# A nanobody against a phage gp6-like head-tail connector protein

The target, a phage gp6-like head-tail connector protein from Bacillota, has this sequence: MSSADVLVECKRGMDIPDDNTEFDGVLSQKIMIVKAFARGAGVSDAMLADDLGIGMIVLGVSDLWNQESGEVKFSSAFQLFLNQLAIRSRG

The starting nanobody is: QVQLVESGGGLVQPGGSLRLSCAASRSVSPRALWGWYRQAPGKERESVASHLSSGITPYADSVKGRFTISRDNAKNTVYLQMNSLKPEDTAVYYCTTKSLRNGVESWGQGTQVTVSS

The two are predicted to dock like this:
């Protein structure tokens, strides 16, 4: 059974067990940052909930998770997902 | 670093089908994100299909219902079944993997798909 819960998807992608809540706070903050960035680029709330939107957020959280402190760089994979969702949000 | 090799591209008539394969040179984490992207001449590269570790499979709107991504972890391979092909599907198709835990991303060199009447 697939879940639309982005936090769970991020934890699974980073090999963090579902019942390990140690990183839930920092992951939730990164999710908020990625969503805010995507909304600023024109992605609608409906598209953030789409499967492609879930994939974009997971990619963006991974990008933030793996970056040095104070530096935000999103991968080309993230940017491709973001661009497609922004286009879909307009149409 | 994982090497990715795409195969299965070619020339096909509209309405036809192709099955792309992407084989990794060594074991890929079951937690990795696999993706198919495409780039037509003069256009930007776009995501076509992805396979998240949870089994969620996002598709571009233009291919939904026609393309299916699947993965075989035992063979370190991802597939893209492309049905009801249209001339606008003509592109070079690229396979990718991305480790979400450490951020390592790999891309294949691509396979050409041409849909022509």
């Amino acid at each position: 059974m697939s879940s639309a819960d982005v936090l769970v998807e991020c934890k699974r992608g980073m090999d963090i067990p579902d019942d390990n809540t140690e990183f839930d706070g920092v992951l939730s903050q990164k999710i908020m940052i990625v969503k805010a960035f995507a909304r600023g680029a024109g992605v609608s709330d409906a598209m953030l909930a789409d499967d492609l939107g879930i994939g974009m957020i997971v990619l963006g959280v991974s990008d933030l998770w793996n970056q040095e402190s104070g530096e935000v760089k999103f991968s080309s994979a993230f940017q491709l997902f973001l661009n497609q969702l922004a286009i879909r949000s307009r149409g | 670093q994982v090497q990715l090799v795409e195969s299965g591209g070619g020339l096909v008539q509209p309405g036809g089908s192709l099955r792309l394969s992407c084989a990794a040179s060594r074991s890929v984490s079951p937690r990795a994100l696999w993706g198919w992207y495409r780039q037509a001449p003069g256009k930007e590269r776009e995501s076509v299909a992805s396979h998240l570790s949870s089994g969620i499979t996002p598709y571009a709107d233009s291919v939904k219902g026609r393309f299916t991504i699947s993965r075989d972890n035992a063979k370190n391979t991802v597939y893209l079944q492309m049905n009801s092909l249209k001339p606008e599907d003509t592109a070079v198709y690229y396979c990718t993997t991305k480790s979400l835990r450490n951020g390592v991303e790999s891309w294949g060199q691509g396979t050409q798909v041409t849909v022509s009447s």

Residues are numbered sequentially along each chain, not by an antibody scheme. All structures and outcomes here come from a structural model and remain unverified by experiment.

## The site

The nanobody begins on a mostly helical surface. Its CDR3 lies against target Gly13, Met14, Ser62 and Asn66, with salt bridges to Asp15 and Asp63. CDR2 meets target Glu9, Asp51, Leu52 and Gly55, while the framework covers target Leu80 and Phe81.

Each mutant is compared with the parent sequence, meaning the best design up to that point. Substitutions are always in the binder.

## Around the target's acidic residues

Arg101Val, in CDR3, is predicted to be harmless. Valine gives up arginine's salt bridge to target Asp15 but still packs against Met14 and keeps the backbone hydrogen bond to Asn66. The charge pair therefore seems dispensable. The parent keeps arginine.

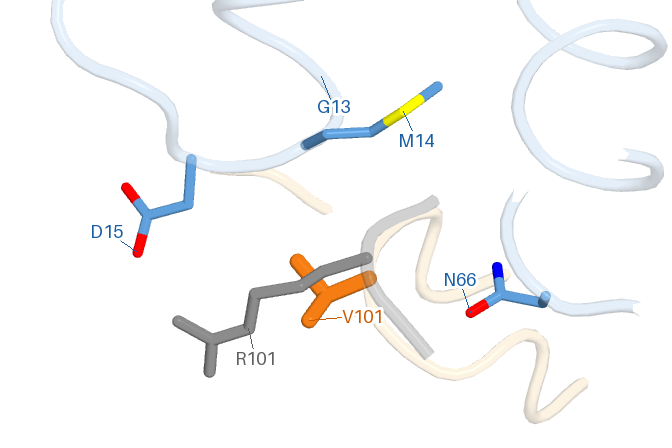
Arg101Val beside target Gly13, Met14, Asp15 and Asn66, with the old side chain in gray, the new one in orange and target residues in blue. These views use one predicted model apiece and draw its polar contacts as dashes; the description keeps to bonds found in a majority of the models.

With Lys98Arg, also in CDR3, predicted affinity increases. Both side chains rest on target Leu59 and pair with Asp63, but arginine adds a hydrogen bond to Ser62. Its broad guanidinium group can serve neighbouring acceptors at once, which may explain the gain. Binder Glu46 also comes to lie against target Gln84. This mutant becomes the parent sequence.

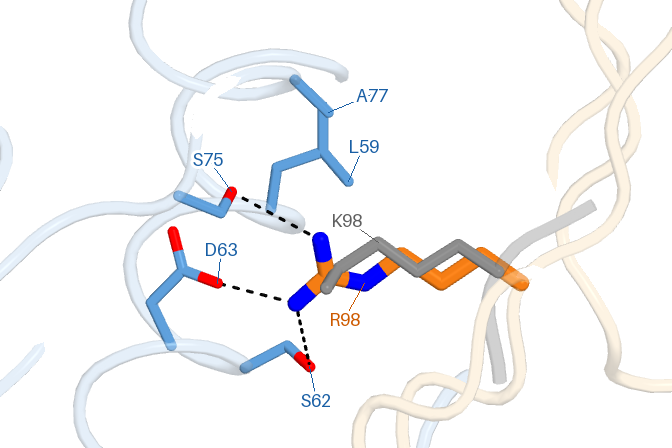
Lys98Arg with target Leu59, Ser62, Asp63, Ser75 and Ala77.

Leu52Ile, in CDR2, leaves predicted affinity about the same. In the current parent, leucine lies against target Glu9; isoleucine meets Phe81 instead. Meanwhile binder Tyr37 leaves Phe81 and binder Ser54 loses its hydrogen bond to target Glu9. The exchange appears to be even, and leucine stays.

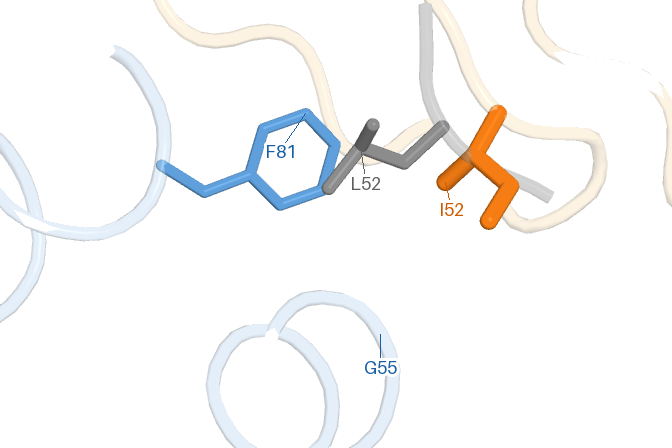
Leu52Ile near target Gly55 and Phe81, with the old binder laid onto the new pose.

Arg98Tyr is predicted to be harmless. Tyrosine cannot form the salt bridge, but it packs on target Leu59 and Ser62 and hydrogen bonds to Ser62 and Asp63. A large neutral side chain with a hydrogen bond donor can apparently stand in for arginine, though not improve on it, so the parent is unchanged.

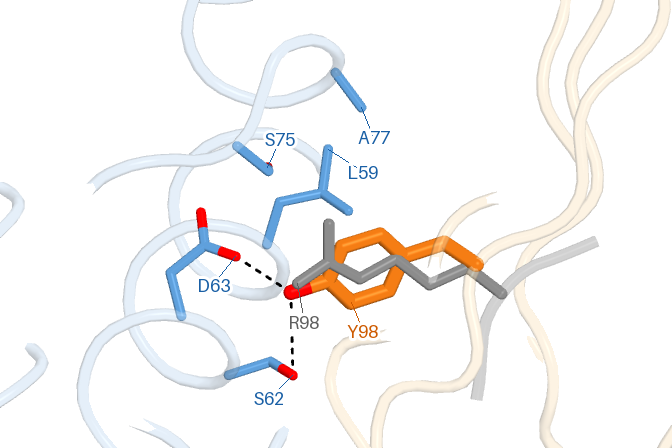
Arg98Tyr with target Leu59, Ser62, Asp63, Ser75 and Ala77.

Arg98Glu brings a large predicted loss and is discarded. The model cannot place this mutant reliably, so its contacts are unknown. The likely cause is a carboxylate facing target Asp63, where lysine, arginine and tyrosine each offer a donor.

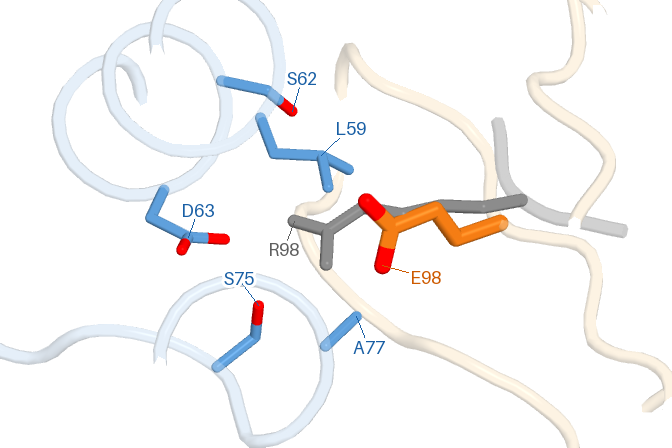
Arg98Glu shown with target Leu59, Ser62, Asp63, Ser75 and Ala77.

The same charge reversal in CDR1, Arg31Glu, has no appreciable predicted effect. Arginine's initial salt bridge to target Asp15 is already absent in this parent, where it only grazes Arg12, Gly13 and Asp15. Glutamate is similarly loose beside Arg12 and Gly13. Charge seems to matter little at this edge, and arginine remains.

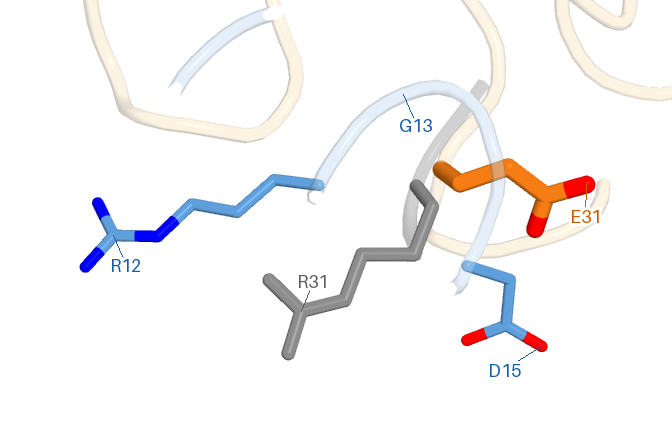
Arg31Glu near target Arg12, Gly13 and Asp15.

Leu100Gly, in CDR3, is predicted to be harmful. Leucine nestles against target Gly13, Val58 and Ser62, while its backbone hydrogen bonds to Ser62 and Asn66. Glycine keeps none of this and merely brushes Met14 and Asp15; binder Arg98 also comes off target Leu59. New contacts elsewhere do not compensate. The leucine side chain probably holds the loop where its backbone can bond, and it is retained.

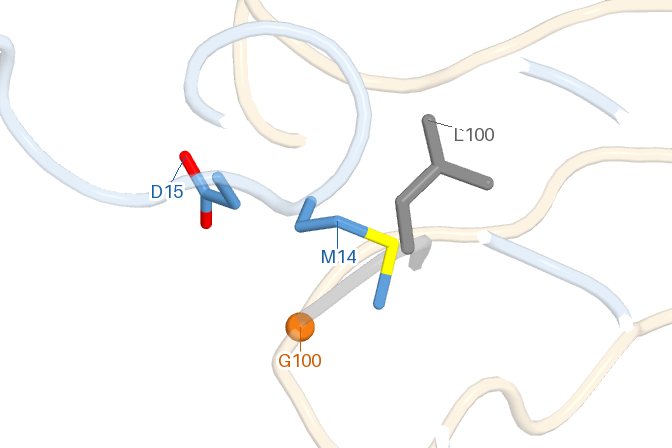
Leu100Gly near target Met14 and Asp15, with the old binder laid onto the new pose.

## CDR2 and the neighbouring loops

Predicted affinity hardly moves with Ser53Asp, in CDR2. Serine is only in marginal contact with target Arg12 and Gly13, and aspartate finds no lasting partner. The pose shifts: binder Leu52 and Ile56 reach target Phe81, while binder Tyr37 leaves Leu80 and Phe81. These changes seem to cancel, and the substitution is not adopted.

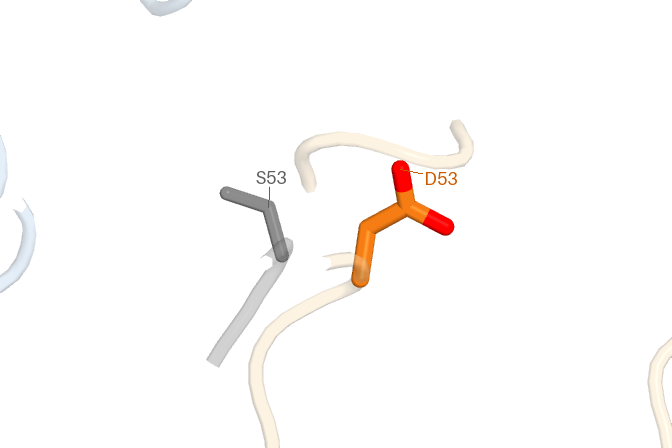
Ser53Asp, with the old binder laid onto the new pose and no target residue close enough to draw.

Next door, Ser54Thr is predicted to be harmless. Threonine preserves the hydroxyl and its hydrogen bond to target Glu9, and adds packing against Glu9 and Arg12. There is room for the extra methyl group but no evident benefit, so serine stays.

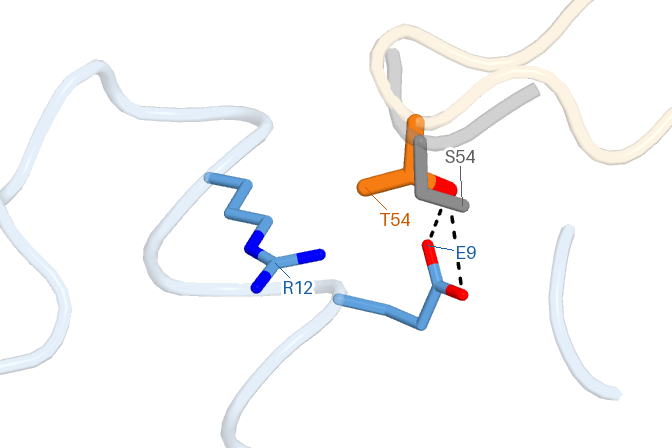
Ser54Thr with target Glu9 and Arg12.

Pro58Asp, further along CDR2, decreases predicted affinity. Proline sits against target Asp51 and Leu52, whereas the mutant has no dependable pose. Aspartate would plausibly be repelled by the target's acid and poorly solvated beside its leucine. The mutant is set aside.

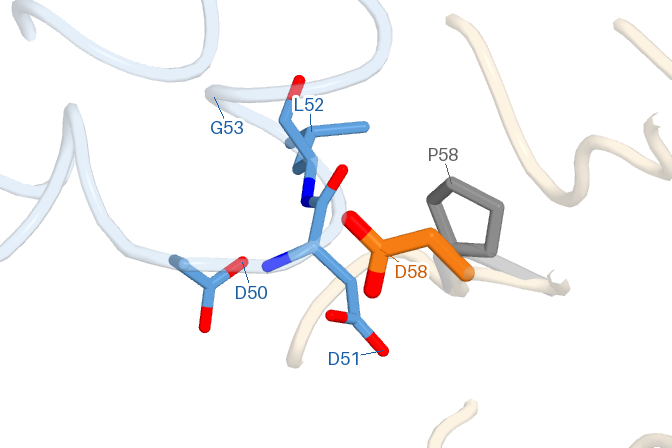
Pro58Asp laid onto the earlier design's pose, with target Asp50, Asp51, Leu52 and Gly53.

Gly103Leu, in CDR3, gives a predicted loss. Glycine scarcely reaches target Ser62 and Asn66, while leucine packs against both and against Asp63. Elsewhere, binder Tyr37 trades target Phe81 for Ala77, and binder Lys64 loses its salt bridge to target Asp50. More contact is not always better: leucine may shield polar groups from water without bonding to them, or the loop may need glycine's flexibility. Glycine is kept.

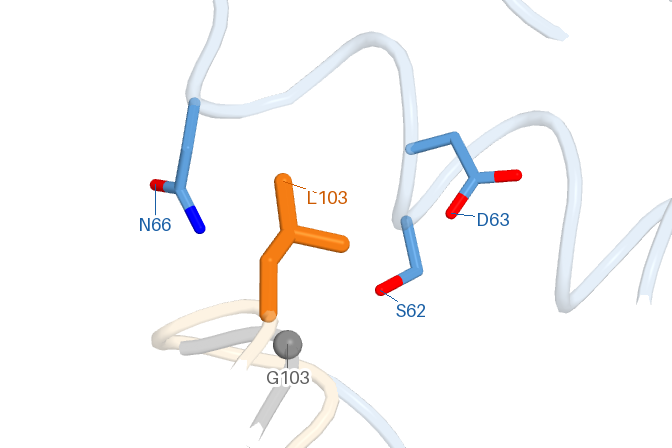
Gly103Leu with target Ser62, Asp63 and Asn66.

Back in CDR2, Leu52Ser is predicted to be harmful. Leucine's packing against target Glu9 disappears, and serine makes no consistent contact in its place. Since isoleucine is tolerated, this position seems to need nonpolar bulk more than one exact shape. The parent keeps leucine.

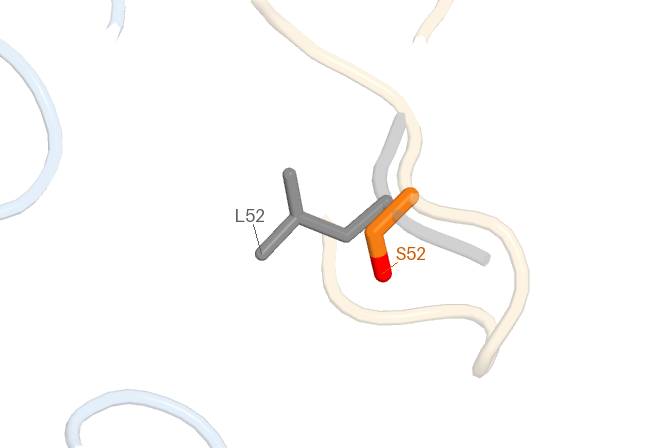
Leu52Ser, with the old binder laid onto the new pose and no target residue within drawing range.

Arg31Tyr makes little predicted difference. The ring packs against target Arg12, which the binder's arginine only skims, while binder Glu46 leaves target Gln84. With basic, acidic and aromatic residues all faring alike, this CDR1 position looks permissive. The parent is unchanged.

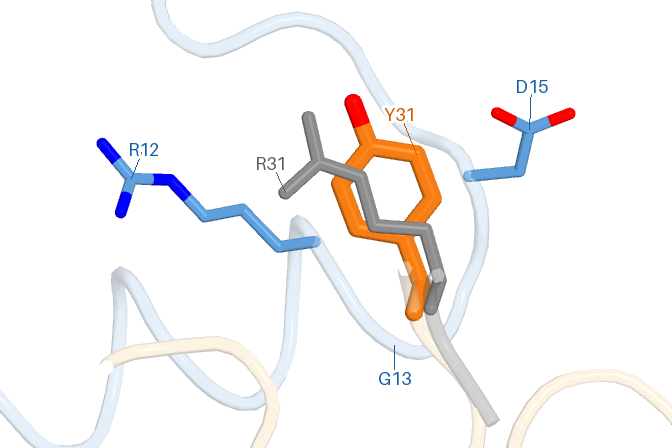
Arg31Tyr near target Arg12, Gly13 and Asp15.

## CDR2 between target Glu9 and Phe81

Ser53Arg is predicted to be helpful. Where serine hardly meets the target, the long, positive arginine forms a salt bridge with Glu9. The pose shifts, bringing binder Ile56 onto target Leu52 and Phe81, while binder Tyr37 leaves Leu80 and Phe81 to hydrogen bond with Ser76. Aspartate causes a similar repacking with no predicted gain, which points to the salt bridge as the likely difference. This mutant is the new parent sequence.

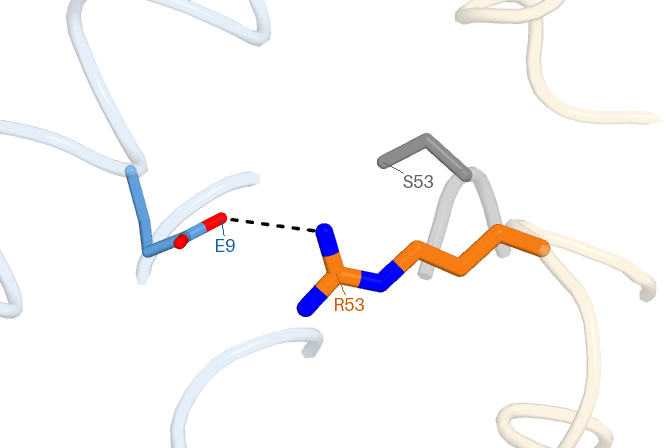
Ser53Arg and target Glu9, with the old binder laid onto the new pose.

Pro58Ala produces a large predicted gain. In the shifted pose, proline lies against target Leu52, Leu80 and Phe81; alanine keeps Leu80 and Phe81. The backbone of binder Thr57 now hydrogen bonds to target Gln84, and binder Asp61 bonds to target Asn83. In CDR3, the Arg101 backbone switches from target Asn66 to Trp65. Removing the proline ring may let the CDR2 strand settle against the helix, without the charge that aspartate introduces. Alanine joins both new arginines in the parent sequence.

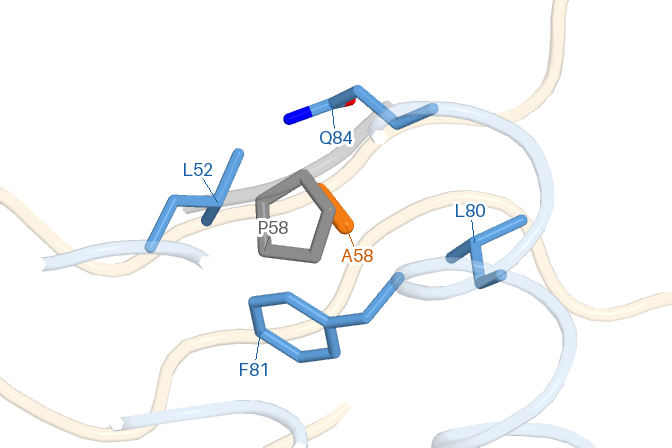
Pro58Ala with target Leu52, Leu80, Phe81 and Gln84.

With Arg53His, predicted affinity decreases sharply. Histidine, shorter and mostly uncharged, only brushes target Glu9, and the salt bridge is gone. So are the hydrogen bonds from binder Tyr37, Thr57 and Asp61 to target Ser76, Gln84 and Asn83. A restored salt bridge between binder Arg31 and target Asp15 is among the new contacts that fail to offset this. Arg53 appears to support the whole shifted pose, and it stays.

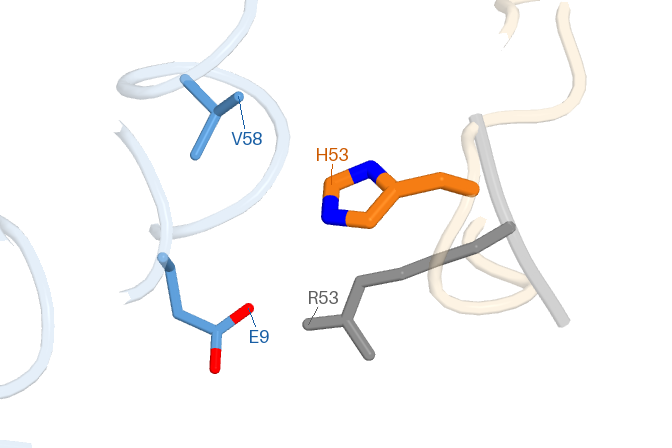
Arg53His with target Glu9 and Val58.

## The CDR3 tip

Leu100Thr is predicted to be very harmful. In the parent, leucine packs on target Gly13 and Ser62, with backbone hydrogen bonds to Ser62 and Asn66; with threonine, the model settles on no trustworthy pose. Taken with the glycine mutant, this suggests that a smaller residue cannot fill the space and anchor the loop. Leucine is retained.

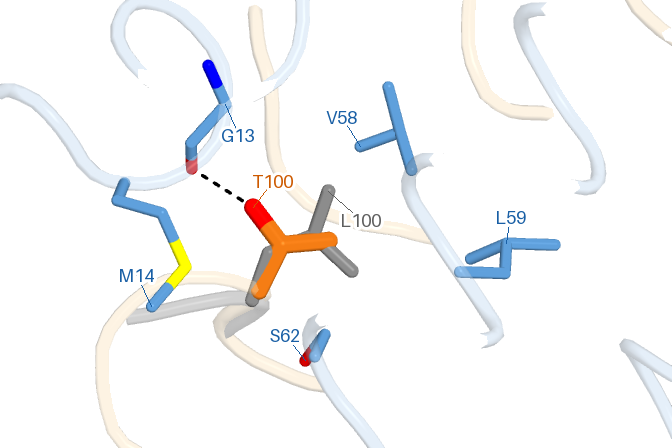
Leu100Thr shown with target Gly13, Met14, Val58, Leu59 and Ser62.

Asn102Gln is predicted to be harmless. Either amide makes only glancing contact with target Asn66. Nearby, binder Arg98 regains its hydrogen bond to target Ser62, and binder Arg101 adds contacts with Met14 and Trp65, but with no net predicted benefit. Asparagine remains.

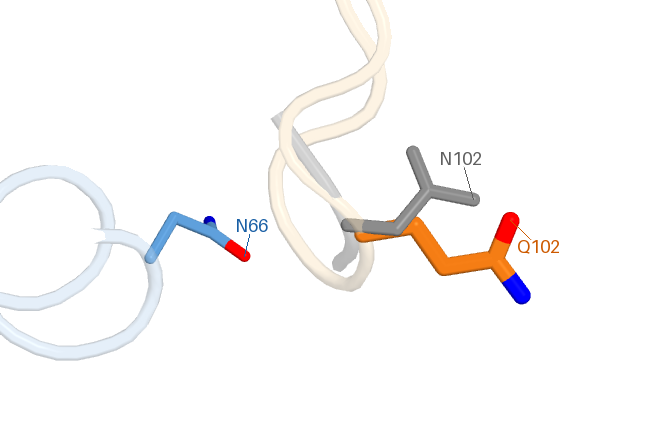
Asn102Gln beside target Asn66.

## The resulting interface

The best design carries Ser53Arg, Pro58Ala and Lys98Arg: QVQLVESGGGLVQPGGSLRLSCAASRSVSPRALWGWYRQAPGKERESVASHLRSGITAYADSVKGRFTISRDNAKNTVYLQMNSLKPEDTAVYYCTTRSLRNGVESWGQGTQVTVSS

Its predicted affinity is far higher than that of the starting nanobody, and its interface is modelled with confidence.

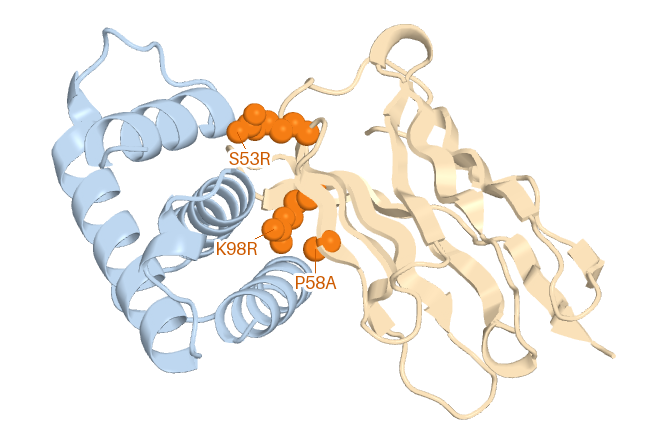
The final complex, with the target in pale blue, the binder in pale orange and the side chains that differ from the start as orange spheres.

## What this target wants from a binder

In CDR3, the predictions favor leucine at binder position 100, packed against target Gly13 and Ser62 with its backbone bonded to Ser62 and Asn66. Position 98 needs a large hydrogen bond donor facing target Asp63: arginine does better than lysine, and tyrosine about matches arginine.

In CDR2, they favor arginine at position 53 to reach target Glu9, and an aliphatic residue such as leucine or isoleucine at 52. Position 58 does best as a small, nonpolar alanine against target Leu80 and Phe81, with the neighbouring backbone bonded to Gln84. That predicted gain is seen only with Arg53 present, so the pair is best kept together.

Binder positions 31, 54, 101 and 102 tolerate the substitutions tried but show no predicted gain. The predictions argue against acids at 58 and 98, small residues at 52 and 100, histidine in place of Arg53, and a bulky leucine in place of Gly103.